Nanobody variants against a Deferribacterales dTTP/UTP pyrophosphatase

The starting design is a 123-residue nanobody that sets all three CDR loops against a largely acidic patch of helix and loop on the target, a dTTP/UTP pyrophosphatase from Deferribacterales. All structures and effects on binding described here are computed predictions, not laboratory measurements.

Target sequence: MIQKIILASGSPRRRELMTRIGLNFQYVTSDIKEDLTDDPDFGHQAMRLAAMKAYNVANIYDEAYIIGADTIVVLDGVIYGKPTDAADAKNTLRALSGKQHKVITGVALVNKREGLCERFYESTDVYFRKYGDDFIDWYIETEEPFDKAGSYAIQGKGCLLVEKIEGDYDNVVGLPVSRLFQHLIKSGIRPGGLHEF

Starting binder sequence: EVQLVESGGGLVKPGGSLRLSCAASGFPSRYYTLAWFRQAPGKEREFVSAIGSDGSTLYADSVKGRFTISRDNAKNSLYLQMNSLRAEDTAVYYCARSISLTTVLRRELTKYWGQGTLVTVSS

The two are predicted to dock like this:
């Protein structure tokens, strides 16, 4: 039987990553107003937000498999969200320069009709090169930092900031599709023609 | 691509007023500081005024109290109201994009400029 899959995200990066799985899916923007809590477990925070996004859509599409996701950038216990403007992006990129930060994506897989709620998170260590204000200004002038947690995109010109990573690259892009695929397989959701992993 | 297009220049008598506009396109202008510079014949391009994304403003001493900068983010437009014009205000006026009010003061860091609009203050 064909299973209806909905990505509860309008992110072009997450849509592109979902396409790699080889499954038909739809997407629906899922905005929530809940902010981060003071919970020091950032994996739990990311999973909580991912689940809220998934359930927001699942309340409407209760027969579909809903995938929610939320990505945060963490350095020294501080979460770096999307920049409010170019000056904020510069402050963030100064803070990350020459340091190791974590990118954490929470994922929720929900189907209300089937009583399914699976959650996980993926964490990737990202090592930034030491760079100065001249490079930061150049990068911000590309316009790439906006709408990006941590003010950078590893898939774009932001790759020039990165010395190396330890962990899942697609997790840094915005969705750990390799690990998500394992959860989908376990739930009986497979590309056409694939019977077993 | 980034485009900045100035308009509203012209000939005006001393003591007169003129309003310049700059249409910004090809970038999310609301995230950036926008600025006016000017260049008189035989002189270097000099800072006139800037307005940050948060609405904060900065003016060169020579124009304070006479010029008012504003922006309309819905229209991606920057404005300069110039009152009490003097002969020394005669220049080509340029619209520019910058990262911040601090960065704009370092003219060499400005990458994107308009083509300019001529303001002539003469009897």
């Amino acid at each position: 039987m064909i299973q209806k899959i909905i990505l509860a995200s309008g992110s072009p990066r997450r849509r592109e990553l979902m396409t790699r799985i080889g499954l038909n899916f739809q997407y629906v923007t899922s905005d929530i107003k809940e902010d981060l809590t003071d919970d020091p477990d950032f994996g739990h925070q990311a999973m909580r937000l991912a689940a809220m996004k998934a359930y927001n859509v699942a309340n409407i599409y209760d027969e579909a498999y809903i995938i929610g996701a939320d990505t945060i950038v963490v350095l020294d216990g501080v979460i770096y969200g999307k920049p409010t403007d170019a000056a904020d992006a510069k402050n963030t990129l100064r803070a990350l320069s020459g340091k190791q930060h974590k990118v954490i994506t929470g994922v929720a897989l929900v189907n209300k009709r089937e009583g399914l709620c699976e959650r996980f998170y993926e964490s990737t260590d990202v090592y930034f090169r030491k760079y100065g204000d001249d490079f930061i200004d150049w990068y911000i002038e590309t316009e790439e930092p906006f709408d990006k947690a941590g003010s950078y995109a590893i898939q774009g010109k932001g790759c020039l900031l990165v010395e190396k990573i330890e962990g899942d690259y697609d997790n840094v892009v915005g969705l750990p599709v390799s690990r998500l695929f394992q959860h989908l397989i376990k739930s009986g959701i497979r590309p056409g023609g694939l019977h077993e992993f | 691509e980034v485009q900045l297009v100035e308009s509203g220049g012209g000939l005006v008598k001393p003591g007169g007023s003129l309003r310049l506009s700059c249409a910004a396109s090809g970038f999310p202008s609301r995230y950036y500081t926008l600025a006016w510079f000017r260049q008189a014949p035989g002189k270097e391009r000099e800072f006139v005024s800037a307005i940050g994304s948060d609405g904060s403003t900065l003016y060169a001493d020579s124009v304070k109290g006479r010029f008012t900068i504003s922006r309309d983010n819905a229209k991606n437009s920057l404005y300069l109201q110039m009152n009490s014009l003097r002969a020394e205000d005669t220049a080509v006026y340029y619209c520019a994009r910058s990262i911040s009010l601090t960065t704009v003061l370092r003219r060499e860091l400005t990458k994107y400029w308009g083509q300019g609009t001529l303001v002539t203050v003469s009897s």

Numbering is sequential along each chain and follows no antibody scheme. In CDR1, Pro28 rests on target Glu143, while Tyr31 lies against target Thr84, Asp85 and Phe146 and shares a backbone hydrogen bond with Ala86. Binder Tyr32 reaches the target backbone at Ile140, and Ser53 in CDR2 meets target Asp85. In CDR3, Arg97 pairs with target Glu141 and Glu143, and Ile99 covers target Ala86, Ile140 and Glu141. Each variant is made from the best design so far, called the parent.

1. G26P alters a CDR1 glycine that grazes target Glu143, and S53T alters the serine hydrogen-bonded to target Asp85. Predicted affinity for this variant drops sharply, and the parent stays. No reliable bound structure emerges. Proline restricts the backbone and threonine adds a branch beside Asp85, so either could be responsible.

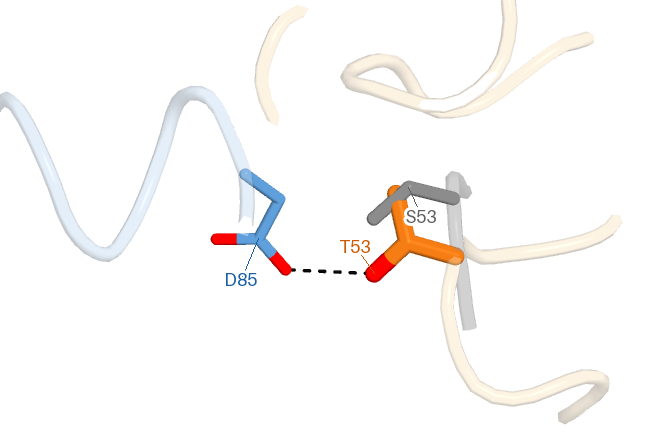
S53T beside target Asp85, with the old side chain in gray, the new one in orange and target residues in blue. Throughout, dashed lines are the polar contacts of just the one model drawn; the description keeps to bonds found in a majority of the models.

2. S53Y puts an aromatic ring in place of the same serine against target Asp85. Under this edit, modelled binding is far worse, and the serine is retained. The binder cannot be placed with confidence, plausibly because tyrosine needs more room than this close contact allows.

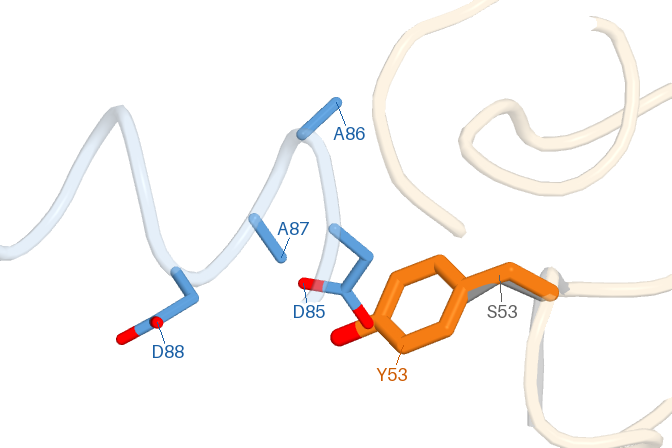
S53Y laid onto the parent's pose, with target Asp85, Ala86, Ala87 and Asp88.

3. S53A removes the hydroxyl through which the binder serine bonds to target Asp85. The result is improved predicted binding, and this variant becomes the parent. Ala53 still rests against Asp85. The hydrogen bond therefore appears dispensable, perhaps because it does not repay the cost of stripping water from both partners.

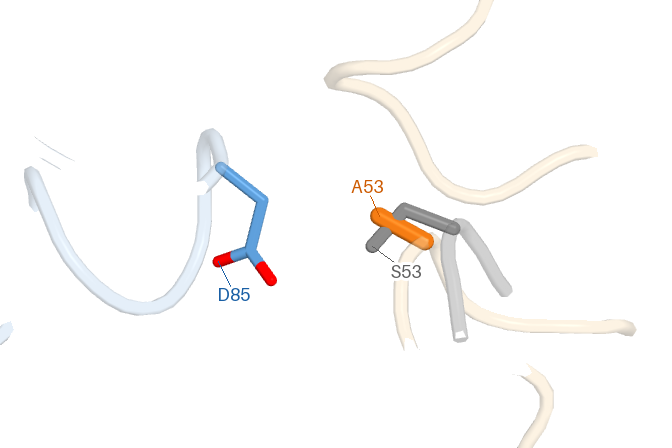
S53A next to target Asp85.

4. Y32S removes a CDR1 ring that contacts target Ala86, Glu143 and Phe146 and bonds through its hydroxyl to the Ile140 backbone. It comes with D54R, at a CDR2 aspartate that only brushes target Asp85. With both edits, affinity is expected to decrease greatly, and neither is kept. There is no dependable pose to inspect. Loss of the ring is a likely cause, although the arginine may contribute.

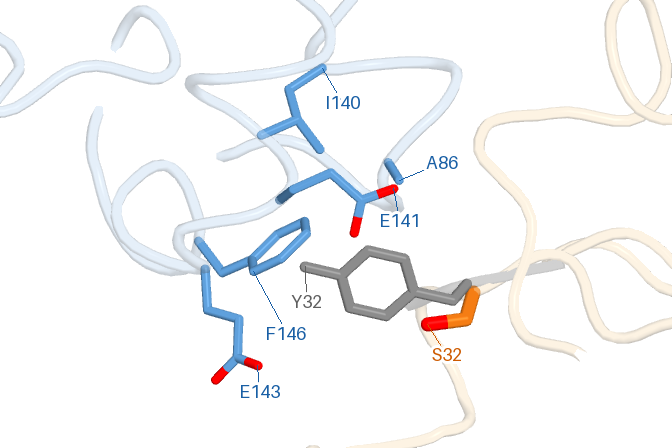
Y32S laid onto the parent's pose, with target Ala86, Ile140, Glu141, Glu143 and Phe146.

5. E108G replaces a CDR3 glutamate that has no persistent contact with the target. With glycine present, the binder's hold is predicted to loosen, so the glutamate stays. Gly108 makes no lasting contact either, leaving the result unexplained by the interface. Added loop flexibility is one possibility.

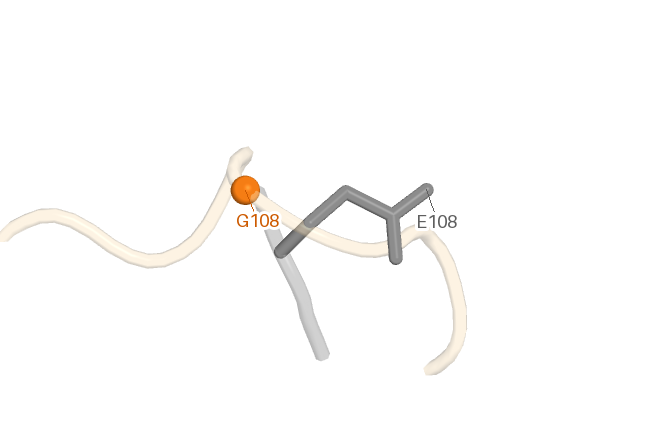
E108G, with no target residue near enough to be drawn.

6. A53N introduces an amide where the binder alanine touches target Asp85. The binder bearing it falls far behind the parent in the prediction and is set aside. Its placement is uncertain. Together with the tyrosine result, this suggests that the site has little space for anything larger than serine.

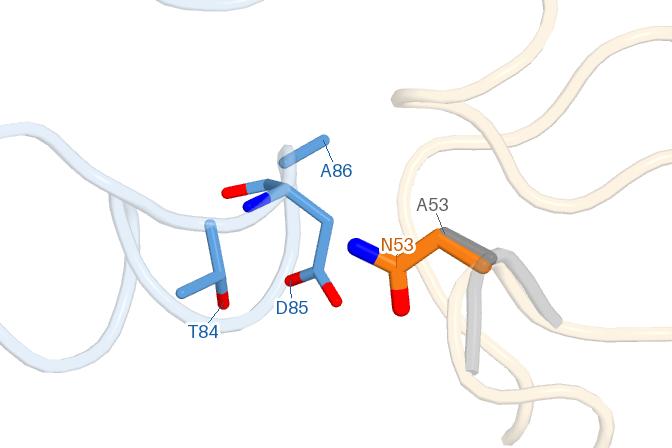
A53N laid onto the parent's pose, with target Thr84, Asp85 and Ala86.

7. Y32M substitutes a flexible hydrophobic chain for the CDR1 ring lying among target Ala86, Ile140, Glu143 and Phe146. Predicted affinity goes down steeply, and the parent is unchanged. No credible complex is obtained. Hydrophobicity alone seems insufficient here, and the position probably needs the broad, rigid face of an aromatic ring.

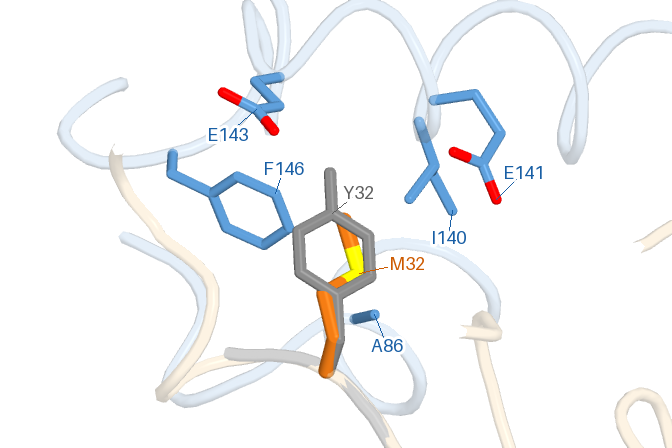
Y32M among target Ala86, Ile140, Glu141, Glu143 and Phe146.

8. Y112F takes the hydroxyl from a CDR3 tyrosine in marginal contact with target Glu141. Under this edit, computed binding is essentially unaffected, and the tyrosine remains. Phe112 settles against Glu141, but this peripheral contact apparently adds little.

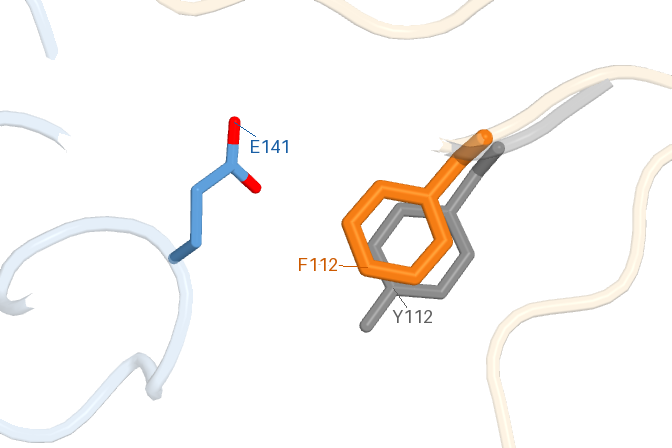
Y112F beside target Glu141.

9. Y32W enlarges the CDR1 ring whose hydroxyl bonds to target Ile140, and I99L reshapes a CDR3 side chain that in this parent touches target Ala86, Asp137, Ile140 and Glu141. The net prediction is improved binding, and both edits pass into the parent. Trp32 gives up the hydrogen bond and the Glu143 contact, keeps Ala86 and Phe146, and now lies against Ile140 and Glu141. Leu99 keeps the same partners. Elsewhere, binder Pro28 leaves Glu143, and binder Arg97 loses its bond to the Glu141 backbone. Wider coverage by the indole may outweigh these losses, but the two edits are not tested separately.

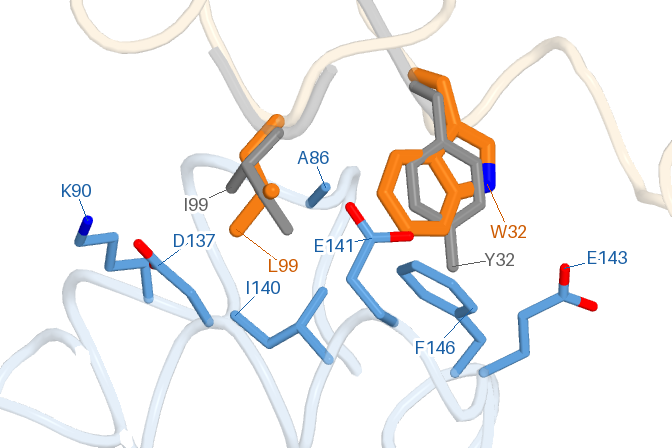
I99L and Y32W with target Ala86, Lys90, Asp137, Ile140, Glu141, Glu143 and Phe146.

10. G26R replaces the CDR1 glycine at the edge of target Glu143, and L99V shortens the leucine on target Ala86, Asp137, Ile140 and Glu141. Affinity is expected to increase, and the variant becomes the parent. Arg26 finds no stable partner. Val99 trades Glu141 for target Lys90 and forms a backbone hydrogen bond with target Ala87. Binder Arg97 regains its bond to the Glu141 backbone, binder Thr103 bonds to Lys90, and binder Arg106 forms a salt bridge with target Asp134. These changes suggest a better-seated CDR3, although the added positive charge could also suit the acidic surface.

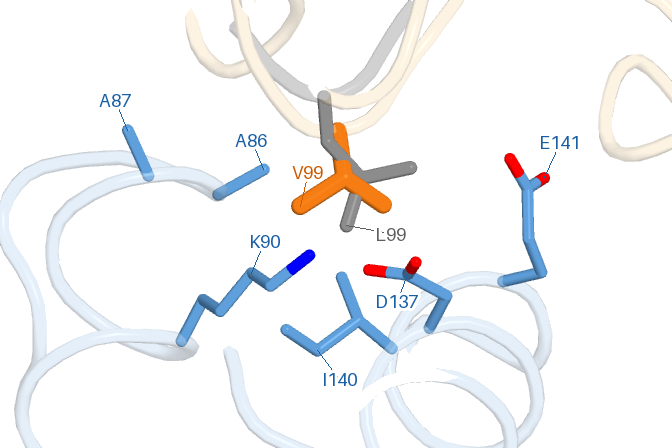
L99V with target Ala86, Ala87, Lys90, Asp137, Ile140 and Glu141.

11. R97K keeps the charge of the CDR3 arginine that forms salt bridges with target Glu141 and Glu143 and bonds to the Glu141 backbone. With lysine present, the modelled hold loosens, and the edit is dropped. Lys97 retains only the Glu141 salt bridge. Binder Pro28 and Ser100 pick up target Glu143 and Ala87 respectively, while binder Arg106 loses Asp134. Arginine's forked guanidinium group probably spans partners that a single amine cannot.

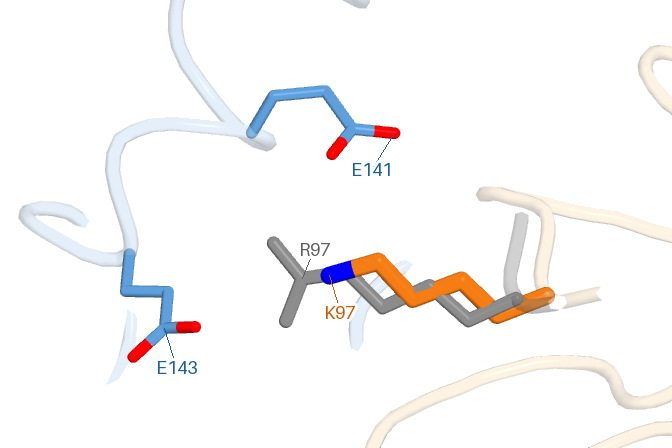
R97K facing target Glu141 and Glu143.

12. F27H places a polar ring at a CDR1 phenylalanine that scarcely reaches target Glu143. The binder bearing it is predicted to underperform the parent, which stays. His27 contacts Glu143 and hydrogen-bonds to it, but binder Arg97 loses its backbone partner and binder Arg106 its salt bridge. The phenylalanine may support the loop's shape in a way that matters more than the added bond.

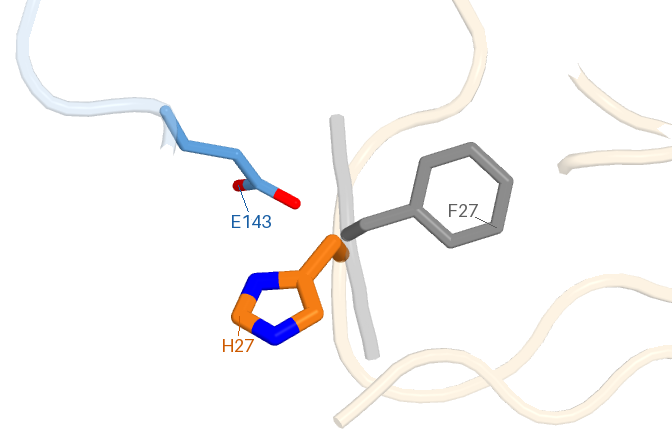
F27H beside target Glu143.

13. Y31K replaces the CDR1 ring on target Thr84, Asp85 and Phe146, and T103E replaces a CDR3 threonine hydrogen-bonded to target Lys90 and Asp137. Predicted affinity falls by a large margin, and neither edit is carried forward. Lys31 keeps the backbone bond to Ala86 but loses Thr84. Glu103 forms salt bridges with target Lys90 and Arg94, yet also sits near target Asp133 and Asp137. Binder Val99 loses Asp137, and binder Arg97 loses the Glu141 backbone. Reduced aromatic packing and repulsion between like charges may both contribute.

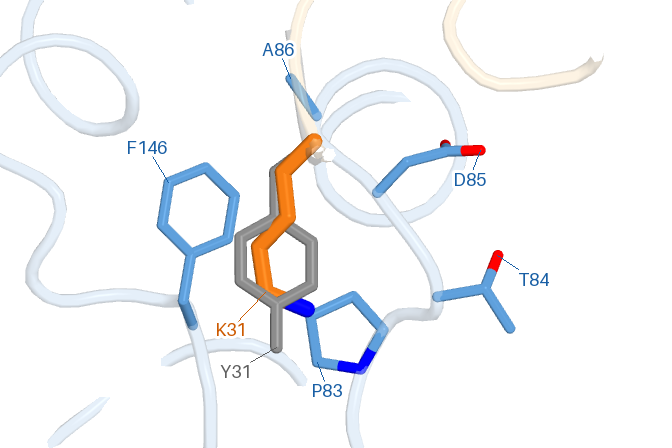
Y31K with target Pro83, Thr84, Asp85, Ala86 and Phe146.

14. R97N puts a short, neutral side chain in place of the arginine bridging target Glu141 and Glu143. Under this edit, predicted binding is much worse, and arginine is retained. No trustworthy pose results. Given the milder loss with lysine, both charge and reach appear to matter.

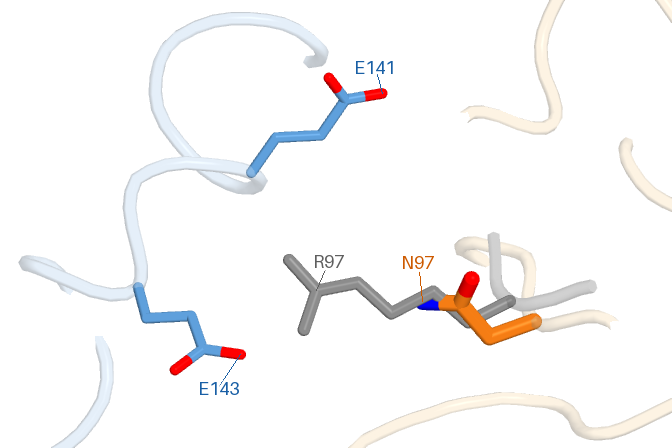
R97N near target Glu141 and Glu143.

15. V99L lengthens the valine on target Ala86, Lys90, Asp137 and Ile140, and K111L removes the charge of a CDR3 lysine that skims target Glu141. The overall prediction is poorer binding, so the parent stands. Leu99 keeps its backbone bond but contacts only target Ala86 and Ala87, and Leu111 has no consistent partner. Binder Ser29 and Trp32 gain hydrogen bonds to target Glu143, while binder Arg97 loses that residue and the Glu141 backbone, and binder Tyr31 loses Thr84. Leucine may shift the loop, though the lost positive charge could also matter.

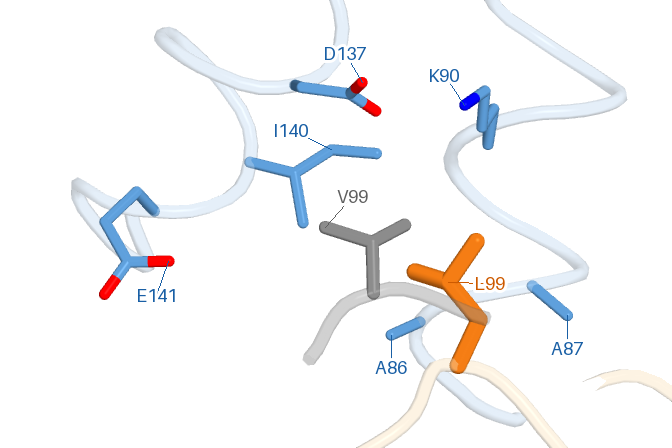
V99L with target Ala86, Ala87, Lys90, Asp137, Ile140 and Glu141.

16. Y31F removes the hydroxyl from the CDR1 ring on target Thr84, Asp85 and Phe146. Affinity is expected to stay about the same, and the parent keeps tyrosine. Phe31 preserves these contacts and the backbone bond to Ala86, which suggests that the hydroxyl contributes little.

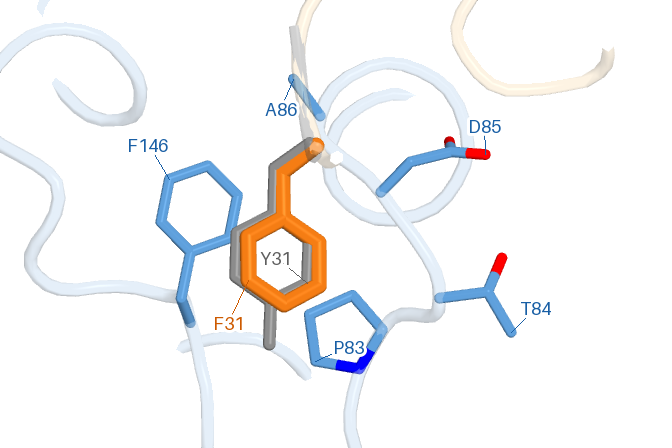
Y31F with target Pro83, Thr84, Asp85, Ala86 and Phe146.

17. V99I adds a carbon to the valine lying on target Ala86, Lys90, Asp137 and Ile140, restoring the starting residue. With isoleucine present, the predicted hold tightens, and this variant becomes the parent. Ile99 has the same partners and the same backbone bond to Ala87, although binder Arg106 loses its salt bridge to Asp134. Isoleucine probably fills the space more fully while keeping valine's branch near the backbone.

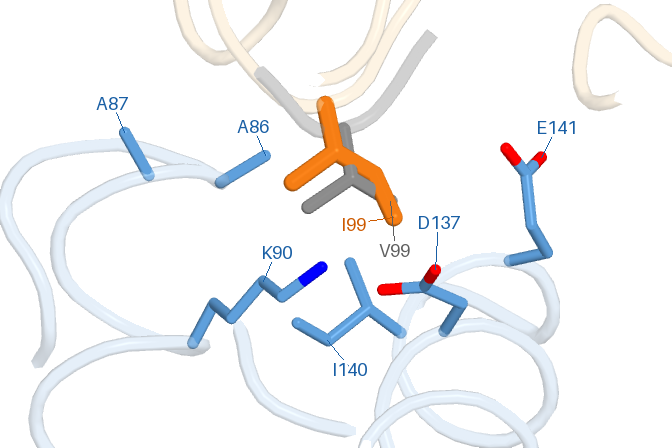
V99I with target Ala86, Ala87, Lys90, Asp137, Ile140 and Glu141.

18. Y31F is made in the Ile99 parent, where the tyrosine still rests on target Thr84, Asp85 and Phe146. The binder bearing it is predicted to perform much like the parent and does not replace it. The contacts again persist, consistent with the ring and backbone doing the work.

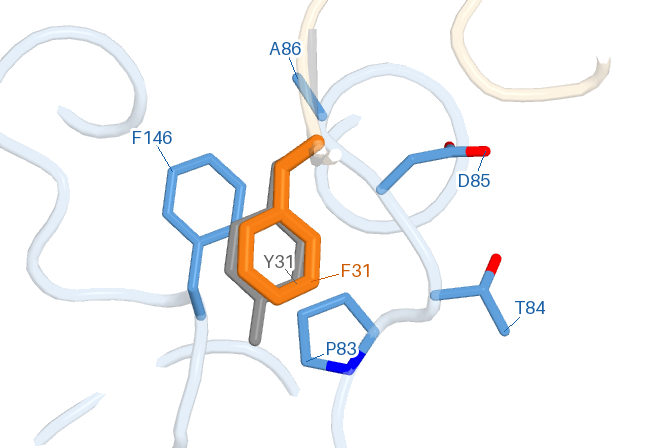
Y31F beside target Pro83, Thr84, Asp85, Ala86 and Phe146.

The best design is variant 17, which differs from the start by G26R, Y32W and S53A. Its predicted binding is far better than that of the starting design, and its interface is modelled with confidence.

Final binder sequence: EVQLVESGGGLVKPGGSLRLSCAASRFPSRYWTLAWFRQAPGKEREFVSAIGADGSTLYADSVKGRFTISRDNAKNSLYLQMNSLRAEDTAVYYCARSISLTTVLRRELTKYWGQGTLVTVSS

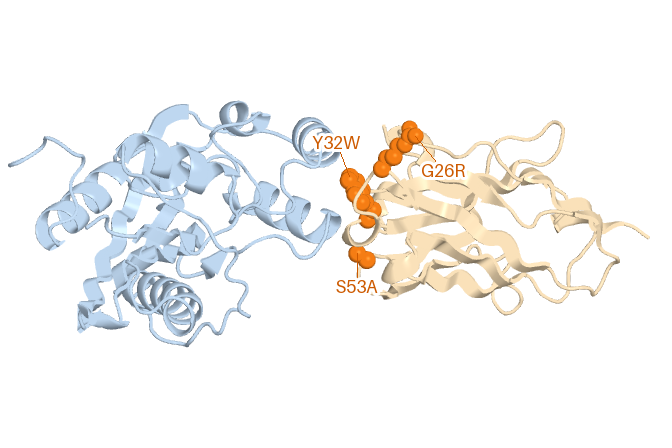
The whole final complex, with the target in pale blue, the binder in pale orange and side chains that differ from the start as orange spheres.

Against this target, the predictions favor an interface carried by binder positions 31, 32, 53, 97 and 99. Position 31 accepts tyrosine or phenylalanine against target Thr84, Asp85 and Phe146. Position 32 favors an aromatic ring, with tryptophan in the best design covering target Ala86, Ile140, Glu141 and Phe146. Alanine is preferred at 53 beside target Asp85, and arginine at 97 between target Glu141 and Glu143. Position 99 suits a branched hydrophobic side chain, with isoleucine ahead of valine, against target Ala86, Lys90, Asp137 and Ile140.

The predictions disfavor larger residues at 53, non-aromatic ones at 32, and shorter or neutral ones at 97. They also favor keeping binder Phe27 and Glu108, despite their slight or absent contact with the target. An extra hydrogen bond or salt bridge is no assurance of better predicted binding, particularly when it comes with the loss of existing contacts.